# Mutating an antibody Fv against an REase AHJR-like domain-containing protein

Our target is an REase AHJR-like domain-containing protein from Cyanobacteriota: MSYHKHQSLLEHRRVLTLAREYRSEGYDVTVYPDAKELPEPLSKCPVDLVARGEDSVIAVEVRTRESLTLKGLEDLRRIAETVKHIPGWVFELVVTNPRKPRNVGSTDV

Our starting Fv, with the heavy chain (HC) and light chain (LC) each numbered sequentially, is: VH: QVQLQQPGAELVRPGASVKLSCKASGYTFTSHRINWFKQRPDQGLEWIGRIFVIDGWAHYNQKFKDKAILTVDRSSSTAYMQLSSLTSEDSAVYYCTRTSRVGTGAYALGYWGQGTSVTVSS VL: DVVMTQTPLSLPVSLGDQASISCRSSQTLLDDDGASFFHWYLQKPGQSPKLLIYKISNRASGVPDRFSGSGSGTDFTLKISRVEAEDLGVYFCSQAYENQITFGGGTKLEIK

Predicted structure:
């Protein structure tokens, strides 16, 4: 069994859309990373995708309102606390919402 | 001033390994990716892979996944590429490059090292 | 994988001529944001490549206005209105639309 949590079709579609959006902004995206594709602290806290940018790595979880139960919120707090202690990593929760704001930078050439 | 310093030449024997260095200066090393390229004489450029200096994770061209290992040493601001099991096909100039942002979601290779000429001979 | 095909492979010119170099990609690079991943590089003799034109048509810092880039979809063109001696070298097109970077095979601009 995958250690990926149960996922609705709506959540899955949003993960794929986010991946395309991050890639168009210059990120390298891994969707549904295996434990070996994650830092050891996250090996038991799977995330929906990882977007690697120039100066940060974004761990993303996608939820619907149905998946935001009390247990679901406890799981998210655990993931967020774990990511908080990994240098250069940040955690983002997406709740069937508009896409994450794009990384906007200046031209340096 | 952004600089990527590479040694000029390496002479190695077939079957050996070589570790090529790319010392970065003039910018915050952890803020940009490093890409590596191979150029054989009178040929184009082949992308070997990139390393995300922030976490040390590397993304490889499938062609090179069993040939190259990319690493970084943050304390010395140096990126490395190790090439293994060298053959004459590995004789080339190898470049490291740093990305430059050229717009929203867009990057180009704005800074290049001078290249290391690797010669594999008996 | 995206294949970048440049023509011609060699372009002999006289100083002061206009030069035109073509690059064709195996996939369209102009979806919503695709144009932002196409660039031109110049490698002068004995030097490393240097960024020349980014995002199809924008000149990099210090690049003279005799260089211009254009294109859309799969077809891209670099033009030099009046070739000067410092323009000699090998021109490469590139793309980074997918998680890979690919270059064209190069066009050598040389004096007749």
């Amino acid at each position: 069994m995958s250690y990926h949590k149960h996922q609705s079709l709506l959540e899955h579609r949003r993960v794929l859309t986010l991946a395309r959006e991050y890639r168009s902004e210059g990120y390298d995206v891994t969707v549904y990373p295996d434990a070996k594709e994650l830092p050891e602290p996250l090996s038991k806290c799977p995330v929906d995708l990882v977007a690697r940018g120039e100066d940060s790595v974004i761990a993303v979880e996608v939820r619907t309102r149905e998946s935001l139960t009390l247990k679901g919120l406890e799981d998210l707090r655990r993931i967020a606390e774990t990511v908080k202690h990994i240098p250069g990593w940040v955690f983002e929760l997406v709740v069937t919402n508009p896409r994450k704001p794009r990384n906007v930078g200046s031209t340096d050439v | 001033q952004v600089q990527l310093q590479q040694p000029g030449a390496e002479l190695v024997r077939p079957g050996a390994s070589v570790k090529l260095s790319c010392k970065a200066s003039g910018y915050t090393f952890t803020s940009h990716r490093i890409n590596w390229f191979k150029q054989r004489p009178d040929q184009g450029l082949e992308w070997i892979g990139r390393i995300f200096v922030i976490d040390g994770w590397a993304h490889y061209n499938q062609k090179f996944k069993d040939k190259a290992i990319l690493t970084v040493d943050r304390s010395s601001s140096t990126a490395y590429m190790q090439l293994s099991s060298l053959t004459s096909e590995d004789s080339a100039v190898y470049y490291c490059t740093r990305t430059s942002r050229v717009g929203t979601g867009a990057y180009a290779l704005g800074y290049w090292g001078q290249g290391t000429s690797v010669t594999v001979s008996s | 994988d995206v294949v970048m095909t440049q023509t011609p492979l060699s372009l002999p010119v006289s100083l002061g001529d206009q030069a035109s170099i073509s690059c064709r990609s195996s996939q369209t690079l102009l979806d919503d944001d695709g144009a932002s991943f196409f660039h031109w590089y110049l490698q002068k003799p004995g030097q490393s490549p240097k960024l020349l034109i980014y995002k199809i048509s924008n000149r990099a810092s210090g690049v003279p206005d005799r260089f211009s880039g254009s294109g859309s979809g799969t077809d891209f063109t670099l033009k030099i209105s009046r070739v000067e001696a410092e323009d000699l070298g090998v021109y490469f097109c590139s793309q980074a639309y997918e998680n890979q970077i690919t270059f064209g095979g190069g066009t050598k601009l040389e004096i007749k």

Every structure and outcome here comes from computed predictions of the interface, and no affinity is measured.

## Trial 1: HC I54M/T104M and LC F37S

The starting design is our reference, and we make three mutations in it. HC I54, in CDR-H2, rests against target loop residues D55 and G88. HC T104, in CDR-H3, has no lasting contact, and LC F37, in CDR-L1, leans on target S24.

Together, the mutations render the binder less potent in the prediction. The variant cannot be placed reliably, so we have no new contacts to read. Losing the branched isoleucine or the aromatic ring may loosen the fit, but we can't separate their effects.

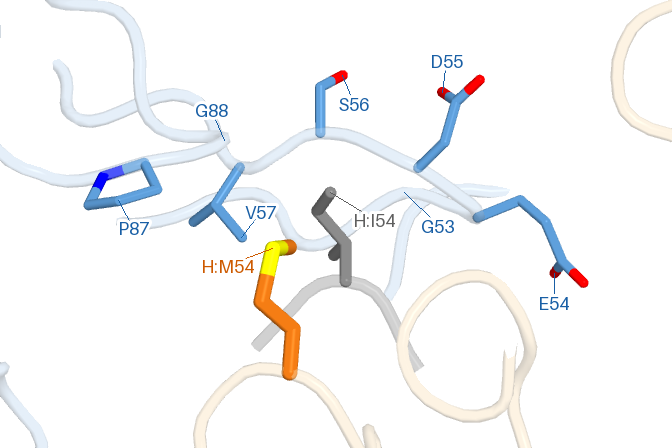
HC I54M is shown near target D55 and G88, with the old side chain gray, the new one orange and target residues blue. The close-ups each come from a single predicted structure, whose polar contacts are dashed; a bond that most other predictions lack is treated as absent in the text.

## Trial 2: HC W57F

HC W57, in CDR-H2, lies against R52 on a target strand. We give it a smaller ring.

Against the target, the W57F variant is predicted to perform on par with the reference. The phenylalanine still meets target R52 and also touches target E37, so a single ring seems sufficient. We keep the starting design.

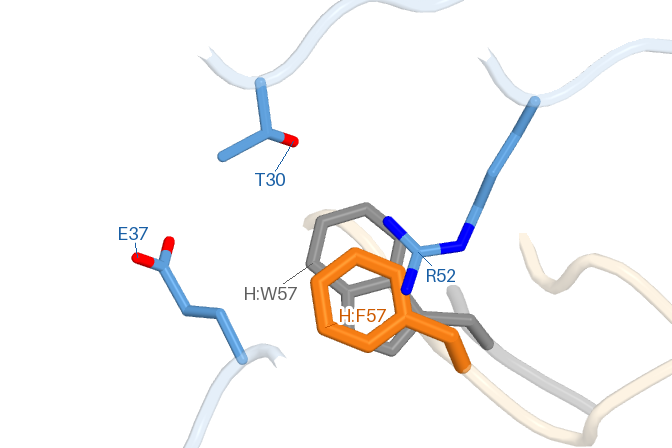
HC W57F is shown with target T30, E37 and R52.

## Trial 3: HC F52Q

Also in CDR-H2, HC F52 sits against target D28, R52 and G53. We replace its ring with an amide.

With F52Q, the binder ends up binding better in the model. The glutamine stays against target R52 and hydrogen-bonds to the backbone of target G53 and E54. Nearby, HC R33 gains a salt bridge to target D28, while HC H59 loses its hydrogen bond to that residue. HC W57 and T99 also settle against target E37 and E54, respectively.

The likely lesson is that a loop's exposed backbone offers hydrogen bonds that an amide can take up and a phenyl ring cannot. This is our new reference.

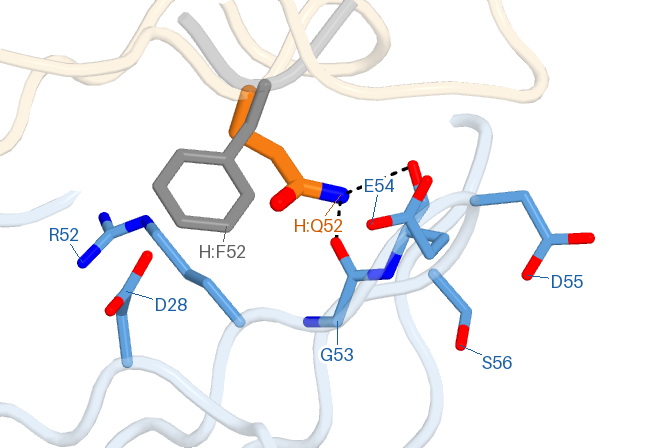
HC F52Q is shown with target D28, R52, G53 and E54.

## Trial 4: HC S31T/R33Y/Y107N

Now look at CDR-H1. HC R33 forms salt bridges with target D28 and E54, hydrogen-bonds to the backbone of target G26, and lies along target G53 and E54. Its own backbone also bonds to target E54. HC S31 only grazes target E54 and D55, while HC Y107, in CDR-H3, rests on target E54.

Relative to the reference, this trio is predicted to strongly disfavor complex formation. No dependable pose emerges. I suspect the arginine most, since tyrosine cannot replace its charge between two acids, but the trial doesn't isolate it.

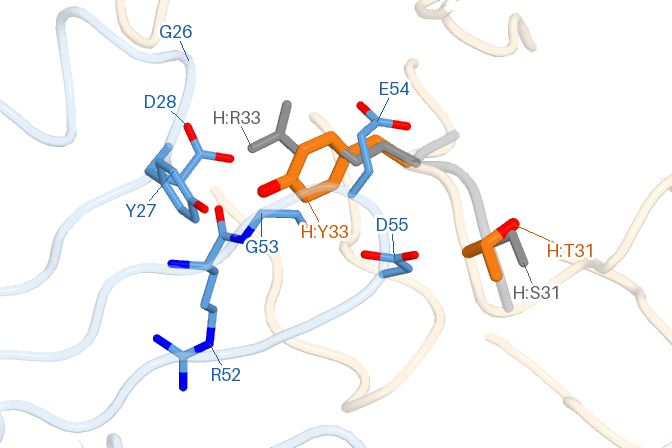
HC R33Y and S31T are laid onto the earlier design's pose, near target G26, D28, E54 and D55.

## Trial 5: HC D55Q/T99Y and LC D33R

HC D55, in CDR-H2, makes a salt bridge with target R52 and touches target V57. HC T99, in CDR-H3, hydrogen-bonds to target E54, and LC D33, in CDR-L1, brushes target S24.

We annotate this combination as sharply affinity-reducing in the prediction. The model finds no convincing placement. Glutamine gives up a charge pair, and tyrosine may crowd a space that suits a small hydroxyl side chain. Either could matter, as could the LC charge reversal.

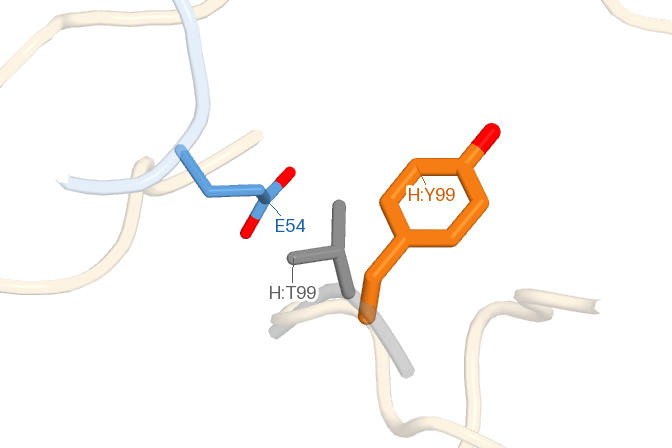
HC T99Y is laid onto the earlier design's pose, beside target E54.

## Trial 6: HC R33Q and LC F37Q/N99I

Here we change HC R33, the partner of target D28 and E54, along with LC F37, now only skimming target S24. LC N99, in CDR-L3, hydrogen-bonds to the backbone of target Y27 and touches target D28.

The predicted binding outlook is strongly negative, and the pose is uncertain. Glutamine cannot make the arginine's salt bridges, and an isoleucine side chain cannot hydrogen-bond, so both losses plausibly contribute.

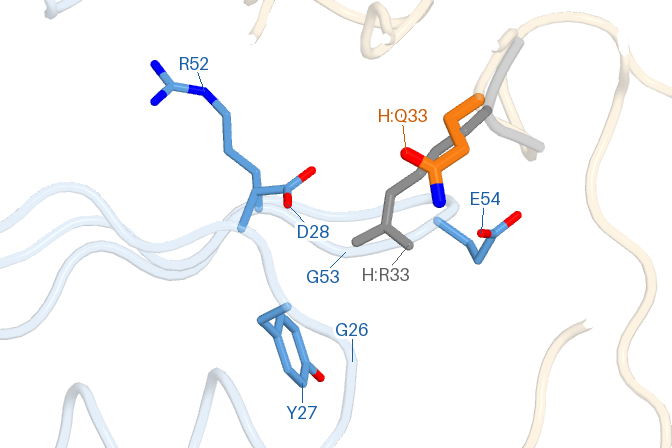
HC R33Q is laid onto the earlier design's pose, among target G26, D28 and E54.

## Trial 7: HC W57E

In the reference, HC W57 lies against both target E37 and R52. What happens with an acid here?

W57E is predicted to render the binder far less potent. We get no trustworthy pose. You might expect glutamate to pair with target R52, but it removes the flat surface that phenylalanine preserves, and it may also repel target E37.

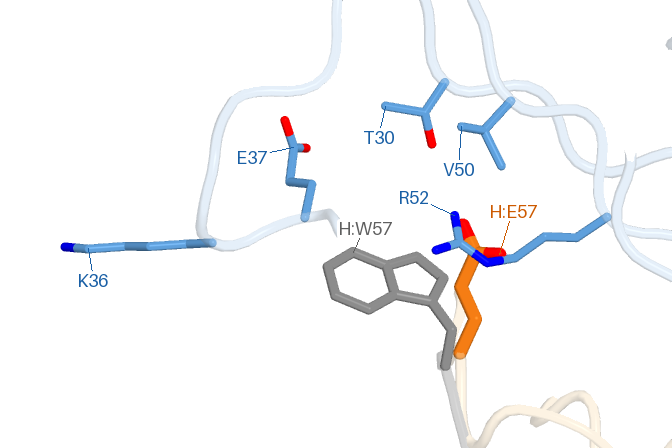
HC W57E is laid onto the earlier design's pose, near target K36, E37 and R52.

## Trial 8: HC Y107E

Next we put an acid at HC Y107, whose ring rests on target E54.

Against the target, the Y107E variant is predicted to perform worse than the reference. The glutamate makes no stable contact. HC R33 also loses its salt bridge and backbone hydrogen bond to target E54, and HC T99 no longer rests against that residue. A second negative charge probably pushes target E54 away from its partners.

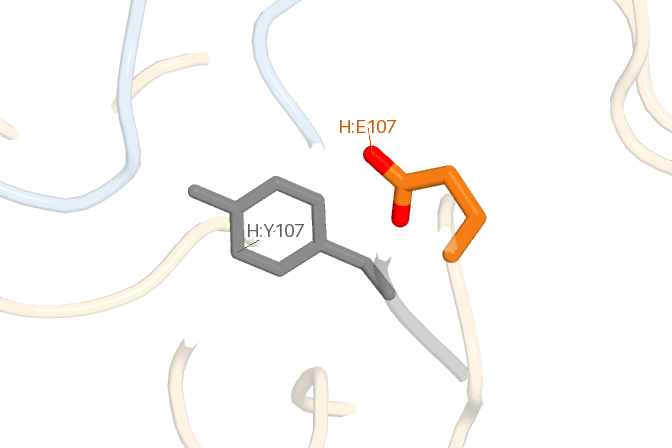
HC Y107E is shown with the old binder laid onto the new pose, and no target residue is near enough to draw.

## Trial 9: HC Y107F

We stay with HC Y107, next to target E54, and remove only its hydroxyl.

With Y107F, the binder is expected to end up binding about as well as before. The ring now just grazes target E54, which suggests that the hydroxyl contributes little. The F52Q design remains our reference.

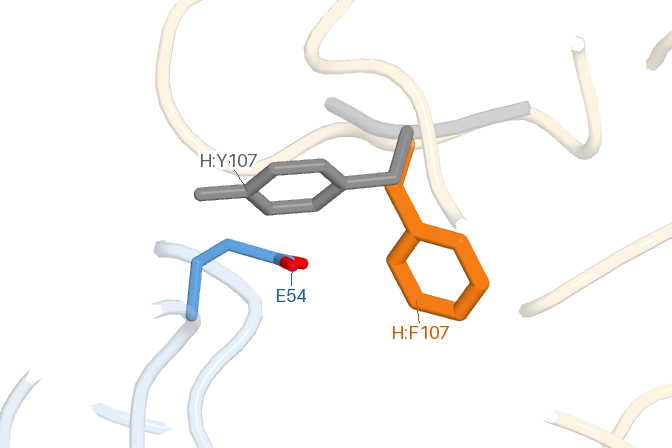
HC Y107F is shown beside target E54.

## Trial 10: HC H32D/G105E and LC D33R

These three positions make only glancing contacts: HC H32 in CDR-H1 with target E54, HC G105 in CDR-H3 with target S24, E25 and G26, and LC D33 with target S24.

Relative to the reference, the combination seems to disfavor complex formation in the model. Its placement is unresolved. Both new acids would sit near target glutamates, so repulsion is plausible, although the LC arginine may share responsibility.

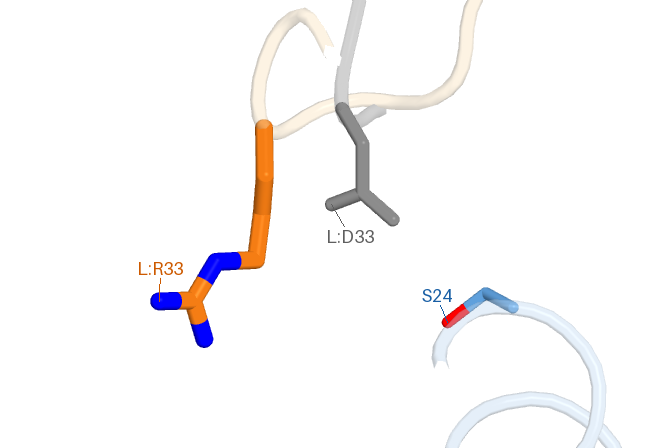
LC D33R is laid onto the earlier design's pose, near target S24.

## Trial 11: HC D55G

We return to HC D55, which pairs with target R52 and touches target V57, and remove its side chain.

Our annotation for D55G is a large predicted reduction in affinity. The binder has no well-defined pose. Because this mutation stands alone, it shows that the aspartate matters, probably through its salt bridge, though glycine may also loosen the loop. That fits trial 5, where the same charge is lost.

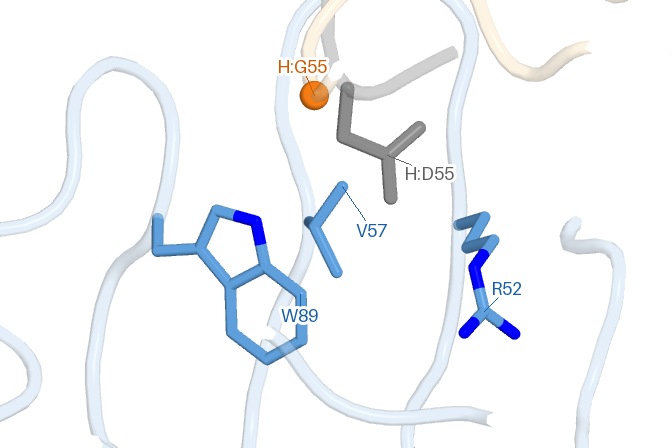
HC D55G is shown with target R52, V57 and W89.

## Trial 12: HC R33Q/Y107H and LC D33N

HC R33 bridges target D28 and E54, HC Y107 leans on target E54, and LC D33 sits at the edge of target S24.

For this set, the computed binding outlook is strongly negative. Again we have no reliable contacts to inspect. R33Q is the mutation shared with trial 6, which adds to the circumstantial case for a positive charge there.

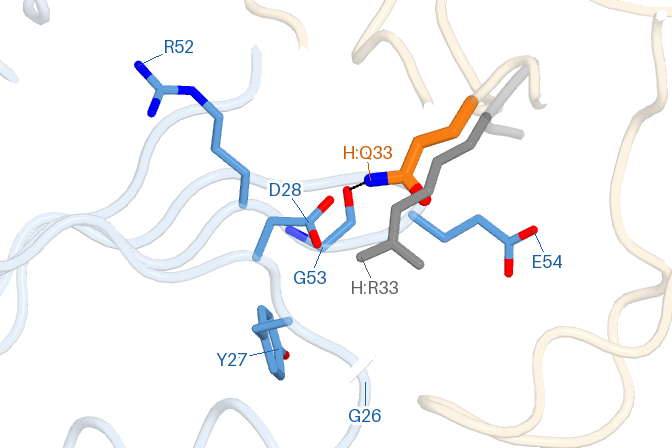
HC R33Q is shown with target G26, D28, G53 and E54.

## Trial 13: HC W57F/Y107N and LC D32T

HC W57 covers target E37 and R52, and HC Y107 meets target E54. LC D32, in CDR-L1, has no persistent contact.

These mutations render the binder more potent in the prediction. HC F57 keeps both partners, HC N107 lightly touches target G26 and E54, and LC T32 stays out of contact. Elsewhere, LC F37 settles against target S24, and HC I54 loses touch with target G88.

The contacts don't really explain the gain. Removing an acid might help against this acidic surface, but nothing isolates that. We do learn that HC position 107 can manage without a ring. All three mutations enter the reference.

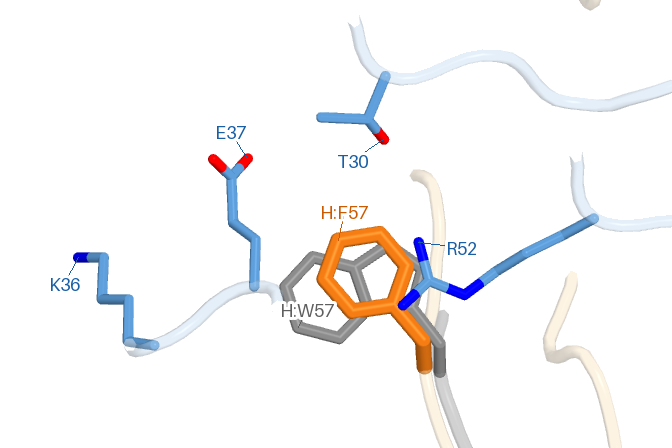
HC W57F is shown with target K36, E37 and R52.

## Trial 14: HC R33F/F57L and LC N99D

In this reference, HC R33 still pairs with target D28 and E54, HC F57 lies against target E37 and R52, and LC N99 touches target D28.

Against the target, this variant is predicted to perform far worse than the reference. No credible pose is found. We lose a positive charge, lose a ring and put an acid beside target D28, and any of these could be costly.

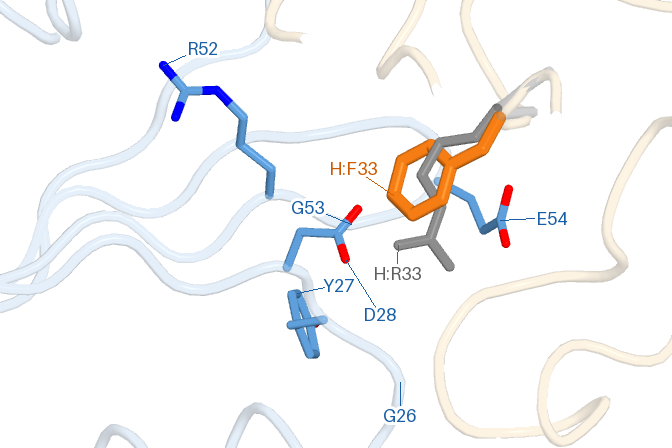
HC R33F is laid onto the earlier design's pose, among target G26, D28 and E54.

## Trial 15: HC S31N/T99S/A106P

HC S31 skims target E54 and D55, and HC T99 now rests against target E54 without a hydrogen bond. HC A106, in CDR-H3, makes no regular contact.

With these mutations, the binder ends up binding far better in the model. HC N31 sits against target D55, HC S99 hydrogen-bonds to target E54, and HC P106 meets target G26. HC R33 adds a hydrogen bond to the backbone of target R52, while HC Q52 and I54 gain contact with target V57 and D55, respectively.

Serine may position its hydroxyl more easily, and proline may stiffen CDR-H3, but the credit belongs to the set. We keep all three.

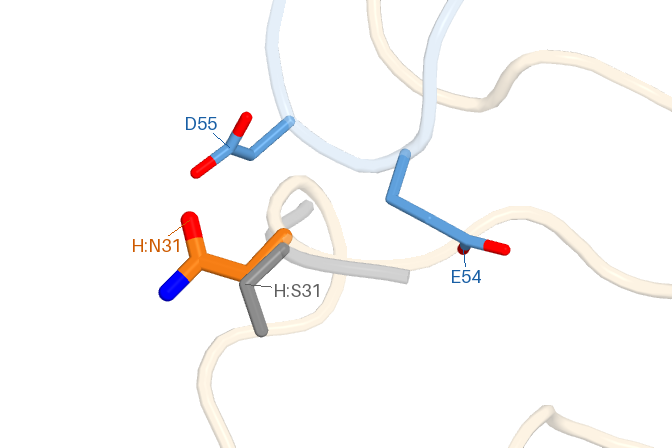
HC S31N is shown with target E54 and D55.

## The resulting design

Our best design carries HC S31N/F52Q/W57F/T99S/A106P/Y107N and LC D32T. Its interface is modelled with confidence, and it is predicted to bind far better than the start.

Here is its sequence: VH: QVQLQQPGAELVRPGASVKLSCKASGYTFTNHRINWFKQRPDQGLEWIGRIQVIDGFAHYNQKFKDKAILTVDRSSSTAYMQLSSLTSEDSAVYYCTRSSRVGTGPNALGYWGQGTSVTVSS VL: DVVMTQTPLSLPVSLGDQASISCRSSQTLLDTDGASFFHWYLQKPGQSPKLLIYKISNRASGVPDRFSGSGSGTDFTLKISRVEAEDLGVYFCSQAYENQITFGGGTKLEIK

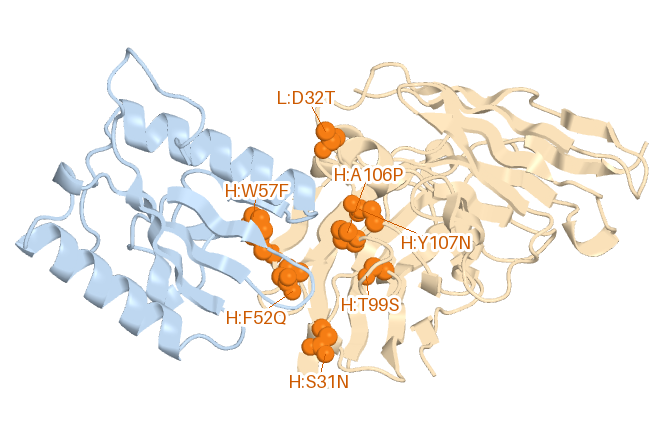
The whole final complex is shown with the target pale blue, the binder pale orange and side chains that differ from the start as orange spheres.

## What this target wants

The predictions favor a binder that matches the charges of target D28, R52 and E54. HC R33 pairs with both acids, and HC R50 also pairs with target D28. Every variant lacking HC R33 fares far worse, although each carries other mutations too. For target R52, the predictions favor an aspartate at HC 55 and an aromatic ring at HC 57, either tryptophan or phenylalanine.

Around that core, they favor neutral hydrogen-bonding groups: glutamine at HC 52 for the target's loop backbone, a small hydroxyl at HC 99 for target E54, and asparagine at LC 99 for the backbone of target R23 and Y27. Only the glutamine's benefit is isolated. HC N31, I54 and P106 and LC F37 supply close contacts at the rim.

What the predictions disfavor most clearly is stripping the side chain from HC 55 or putting glutamate at HC 57 or 107. More tentatively, they argue against bulk at HC 99 and against new acids facing target E25, D28 or E54.